Scientist: Our target is the large ribosomal subunit protein eL30 from Desulfurococcaceae, and the binder is a nanobody.

The target sequence is: MSTATVELVKAIQTLGKTGQYKIGFNQSKKLVMLGKAKAAVIAANAPPHVKRDLKYYAKLSNIPVIEFPGTNFELGALIGKPFGVSSMVIIDPGQSNILDLAREVSGNE

The starting nanobody is: QLQLVESGGGLVQAGGSMRLSCAASRNIEFITVGWHRQAPGKQRELVAKIFSDATIYADSVKGRFTISRDNTKNTVYLQMNSLKVEDTAVYYCAADKYMEGKTYWGQGTQVTVSS

Where do they meet?

Colleague: On a mostly helical target patch that includes Val9, Gln13, Phe73, Glu74, Ala77 and Leu78, with Phe68 on a strand and Met1, Pro69 and Gly70 in loops. Numbering is sequential along each chain, with no antibody scheme. All structures and outcomes here are computed, not measured.

Scientist: In the binder's CDR2, Ser52 only grazes target Gln13 and Ala77. Would Ser52→Leu hurt the binder's grip?

Colleague: No, it is predicted to improve it, and this mutant becomes the parent sequence. Leu52 rests against target Ala77 and Leu78, probably covering nonpolar surface that serine leaves open.

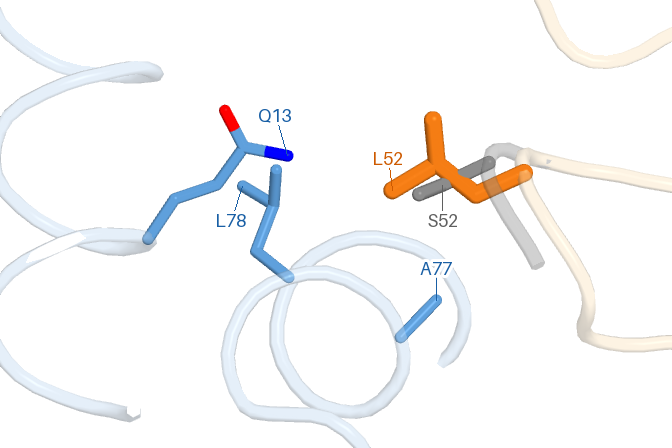
Ser52→Leu beside target Gln13, Ala77 and Leu78, with the old side chain gray, the new one orange and target residues blue. Each close-up shows one of several predicted models, with close polar atoms joined by dashes; only those that persist from model to model count as bonds in the text.

Scientist: In CDR1, Phe30 touches target Met1, Val9 and Gln13, while Thr32 meets target Phe73 and hydrogen-bonds to Glu74. Suppose Phe30→Tyr/Thr32→Leu were present. Would this be a poorer binder?

Colleague: Yes, a far poorer one in the predictions, so the parent sequence stays. Tyr30 gains a hydrogen bond to target Gln13, but Leu32 cannot make one to Glu74. That loss may be the cost, though the two changes aren't separated.

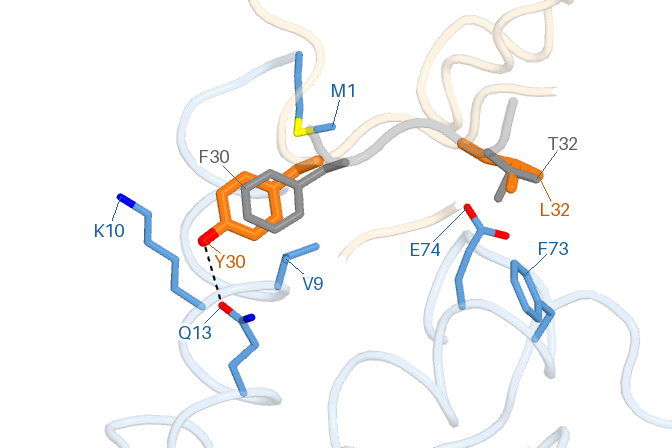
Phe30→Tyr/Thr32→Leu with target Met1, Val9, Gln13, Phe73 and Glu74.

Scientist: Our Leu52 lies against target Ala77 and Leu78. How would Leu52→Tyr change engagement?

Colleague: It weakens predicted engagement, so leucine stays. Tyrosine reaches target Val9 and Gln13 and keeps Leu78, but leaves Ala77. The ring may fit this spot less well.

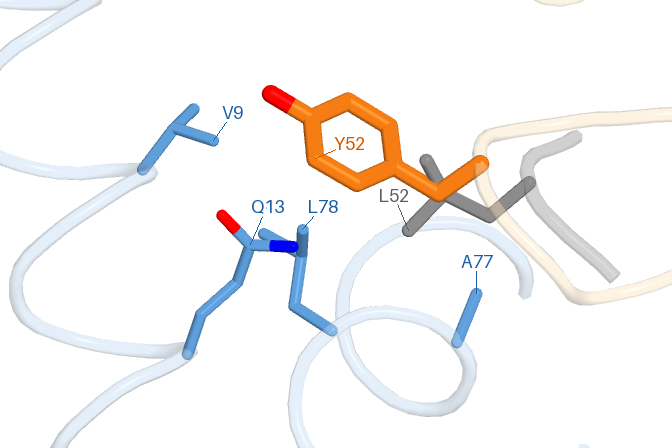
Leu52→Tyr with target Val9, Gln13, Ala77 and Leu78.

Scientist: Phe51 in CDR2 contacts target Phe73, Glu74, Ala77 and Leu78. Would Phe51→Arg loosen the grip?

Colleague: Yes, predicted binding falls sharply, and we keep phenylalanine. The mutant has no reliable modelled placement, so its contacts are unknown. A charged side chain presumably suits this largely hydrophobic patch badly.

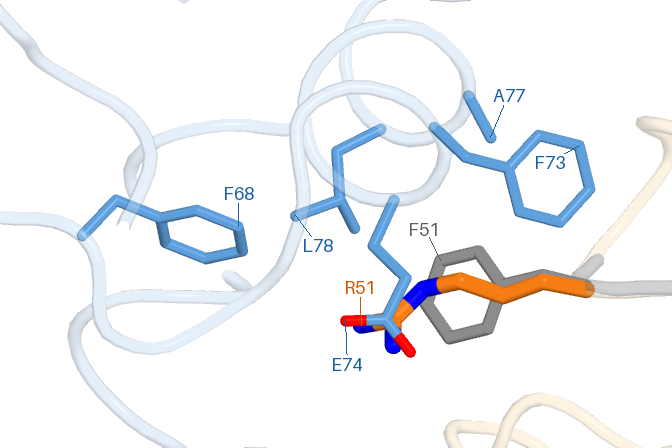
Phe51→Arg laid onto the parent sequence's pose, with target Phe73, Glu74, Ala77 and Leu78.

Scientist: Ile56 in CDR2 leans on target Phe73, and Lys97 in CDR3 has no lasting target contact. With Ile56→Tyr/Lys97→Asp, would the binder be poorer?

Colleague: No, it is predicted to be better, and both changes join the parent sequence. Tyr56 only brushes target Phe73, and Asp97 has no steady partner. Nearby, binder Tyr98 gains target Phe68 and Pro69, while some other contacts disappear. The contacts don't clearly explain the gain, and neither change can take the credit alone.

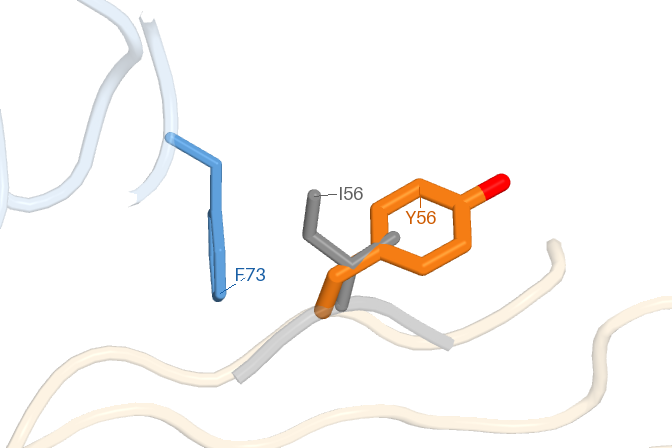
Ile56→Tyr beside target Phe73.

Scientist: Thr55 in CDR2 skims target Phe73, and Met99 in CDR3 touches target Thr5 and Val9. What would Thr55→Ile/Met99→Leu do to engagement?

Colleague: Computed engagement is about unchanged, so neither is kept. Ile55 remains peripheral, and Leu99 holds the same target partners plus Met1. Leucine seems a reasonable nonpolar substitute there.

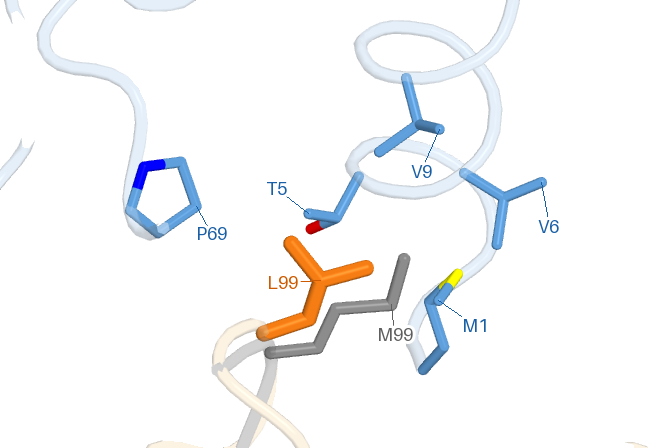
Met99→Leu with target Met1, Thr5, Val6 and Val9.

Scientist: Would Thr55→Val alone, at that glancing contact with target Phe73, hurt the grip?

Colleague: No, binding is expected to hold steady, and threonine stays. Valine hardly reaches the ring either, which suggests the threonine hydroxyl contributes little.

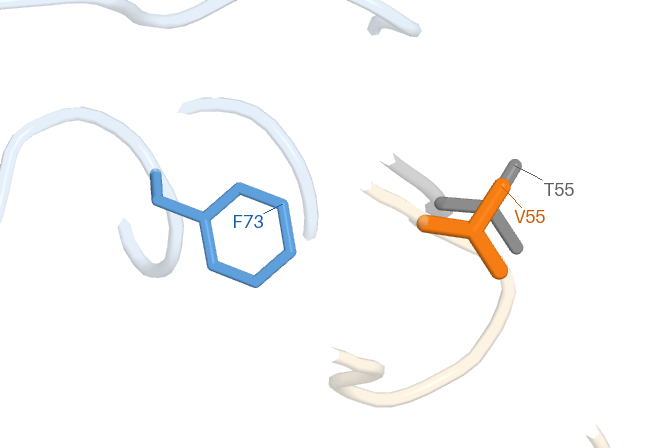
Thr55→Val beside target Phe73.

Scientist: Lys49 in CDR2 lies against target Phe73. Suppose we had Lys49→Ile. Would binding suffer?

Colleague: Yes, severely, by prediction, so lysine stays. No dependable bound arrangement emerges. Perhaps a shorter, branched side chain cannot replace lysine's flexible reach or its charge.

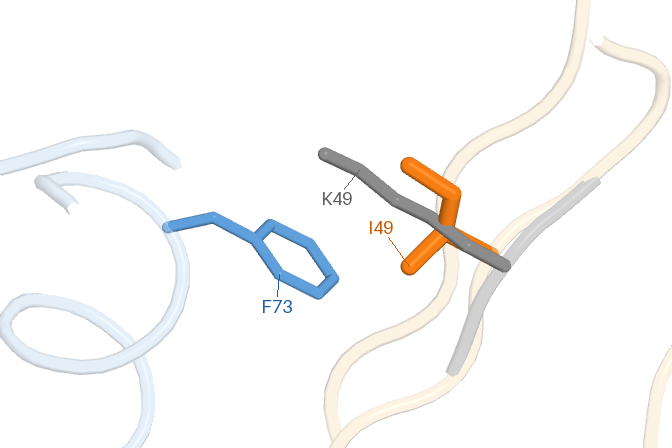
Lys49→Ile laid onto the parent sequence's pose, beside target Phe73.

Scientist: Tyr98 in CDR3 now touches target Phe68, Pro69, Gly70 and Glu74. How would Tyr98→Phe affect engagement?

Colleague: It strengthens modelled engagement and enters the parent sequence. Phe98 keeps those partners and adds target Val9. Without the hydroxyl, the ring probably settles more easily into nonpolar surroundings.

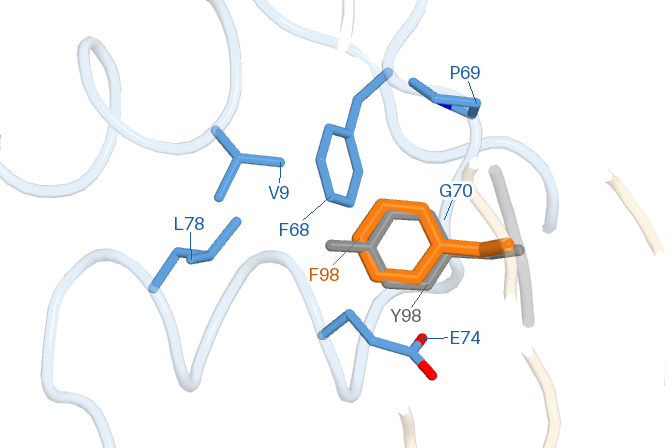
Tyr98→Phe with target Val9, Phe68, Pro69, Gly70 and Glu74.

Scientist: Would Thr55→Ser/Phe98→Tyr hurt the grip, altering both the light touch on target Phe73 and that ring beside target Val9?

Colleague: Yes, it is predicted to weaken binding, and neither is kept. Ser55 still skims target Phe73, but Tyr98 loses target Val9, and binder Leu52 loses target Ala77. The restored hydroxyl is the likelier cause, since it reverses the previous change.

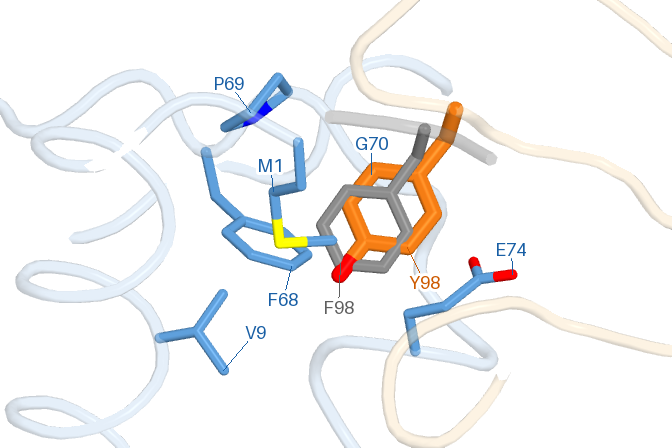
Phe98→Tyr with target Val9, Phe68, Pro69, Gly70 and Glu74.

Scientist: Back to our Leu52, on target Ala77 and Leu78. With Leu52→Phe, would the binder be poorer?

Colleague: Yes, poorer in the predictions, so leucine remains. Phe52 touches target Gln13 and Leu78 but, like tyrosine, gives up Ala77. That points to the ring's shape as the trouble.

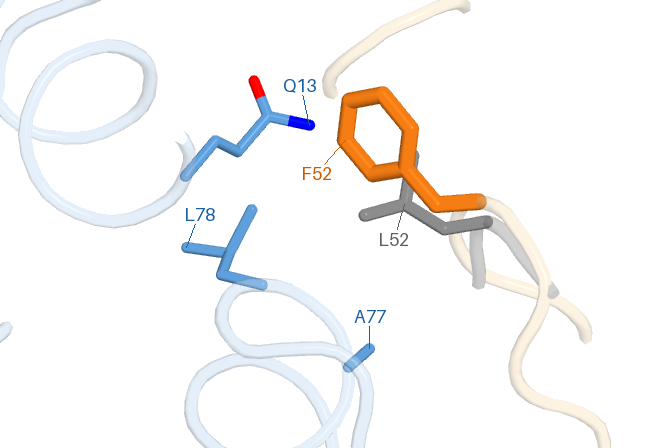
Leu52→Phe with target Gln13, Ala77 and Leu78.

Scientist: Our Tyr56 just brushes target Phe73. How would Tyr56→Trp alter engagement?

Colleague: It leaves predicted engagement much the same, and tyrosine stays. Tryptophan also makes only faint contact, so its extra surface apparently goes unused.

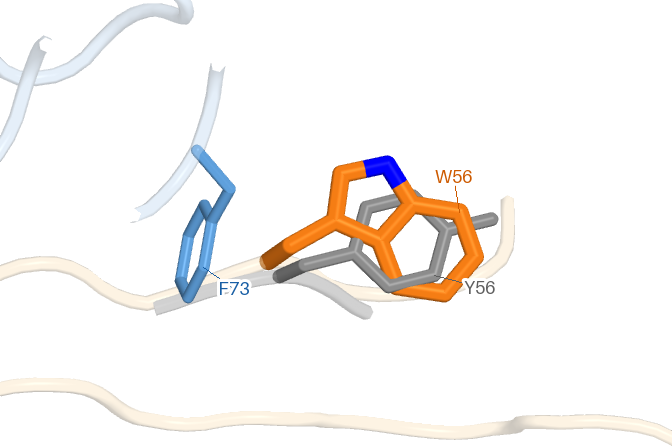
Tyr56→Trp beside target Phe73.

Scientist: Would Lys49→Trp, replacing the lysine against target Phe73, hurt the grip?

Colleague: Yes, computed binding is far weaker, so we keep lysine. Trp49 itself touches target Phe73, but binder Thr32, Phe51 and Ala54 all lose that ring. Its bulk probably crowds them away.

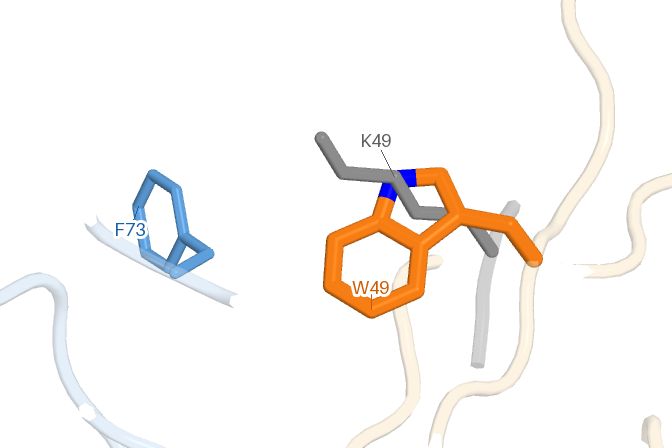
Lys49→Trp beside target Phe73.

Scientist: Our Phe30 sits on target Val9 and Gln13, with our Tyr56 at the fringe of target Phe73. Suppose Phe30→Tyr/Tyr56→Gly were present. Would the binder be poorer?

Colleague: No, it is predicted to be about as good, and the parent sequence stands. Tyr30 keeps both partners and hydrogen-bonds to target Gln13, while Gly56 stays marginal. Tyr30 being tolerated here suggests Thr32→Leu drives the earlier large loss, though that change never appears alone.

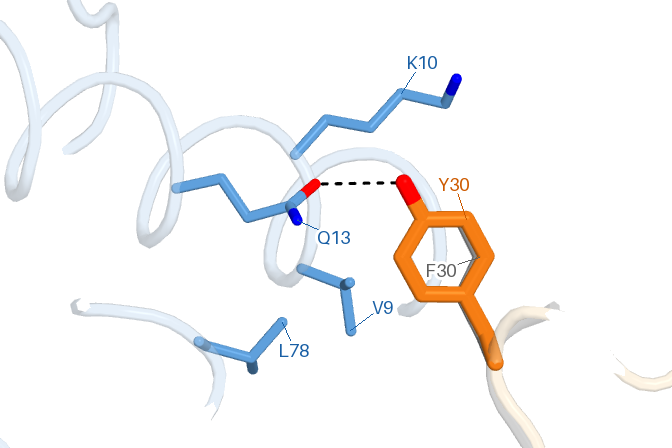
Phe30→Tyr with target Val9, Lys10, Gln13 and Leu78.

Scientist: Glu100 in CDR3 scarcely reaches target Met1. How would Glu100→Thr change engagement?

Colleague: Expected engagement is essentially level, so glutamate stays. Thr100 makes fuller contact with target Met1, but a chain end may be too mobile to offer much.

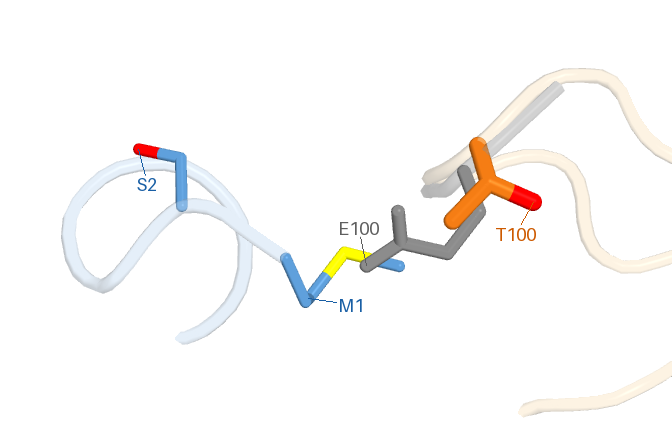
Glu100→Thr with target Met1 and Ser2.

Scientist: Our Phe98 touches target Val9, Phe68, Pro69, Gly70 and Glu74. Would Phe98→Ile hurt the grip?

Colleague: Yes, predicted binding weakens, and phenylalanine stays. Ile98 loses target Val9 and Pro69, and binder Met99 also slips off Val9. Being hydrophobic seems insufficient without the ring's breadth.

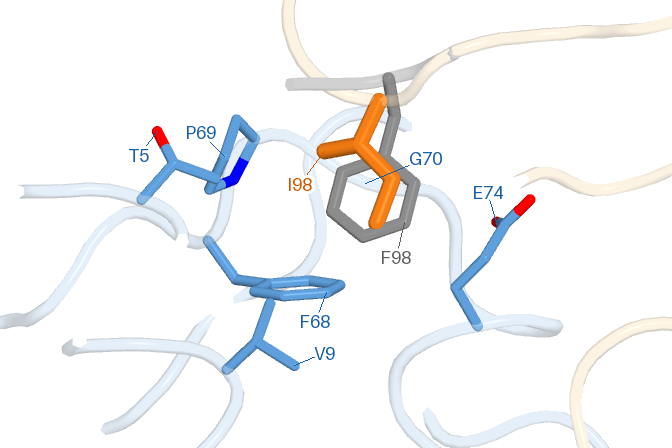
Phe98→Ile with target Val9, Phe68, Pro69, Gly70 and Glu74.

Scientist: Which design comes out best overall?

Colleague: The one carrying Ser52→Leu/Ile56→Tyr/Lys97→Asp/Tyr98→Phe. It is predicted to bind far better than the start, with a confidently modelled interface.

Its sequence is: QLQLVESGGGLVQAGGSMRLSCAASRNIEFITVGWHRQAPGKQRELVAKIFLDATYYADSVKGRFTISRDNTKNTVYLQMNSLKVEDTAVYYCAADDFMEGKTYWGQGTQVTVSS

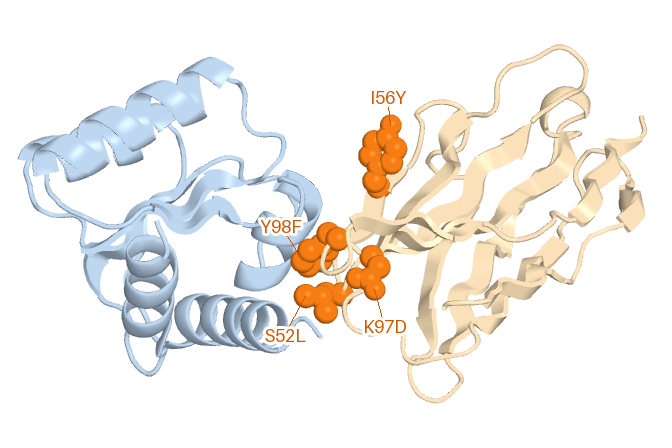
The whole final complex, with the target pale blue, the binder pale orange and side chains that differ from the start as orange spheres.

Scientist: So what does this target want from a binder?

Colleague: The predictions favor closely fitted nonpolar side chains. On the binder, that means Phe51 across target Phe73, Glu74, Ala77 and Leu78, leucine at 52 against target Ala77 and Leu78, and phenylalanine at 98 between target Val9 and Pro69. They also favor slender Lys49 beside target Phe73 and, less certainly, Thr32 with its hydrogen bond to target Glu74. Binder Ala54, an aromatic residue at 30 and a nonpolar one at 99 complete the interface, while the changes tried at 55, 56 and 100 show no clear effect of their own.

The predictions argue against arginine at binder position 51, isoleucine or tryptophan at 49, aromatic rings at 52, tyrosine or isoleucine at 98, and probably leucine at 32.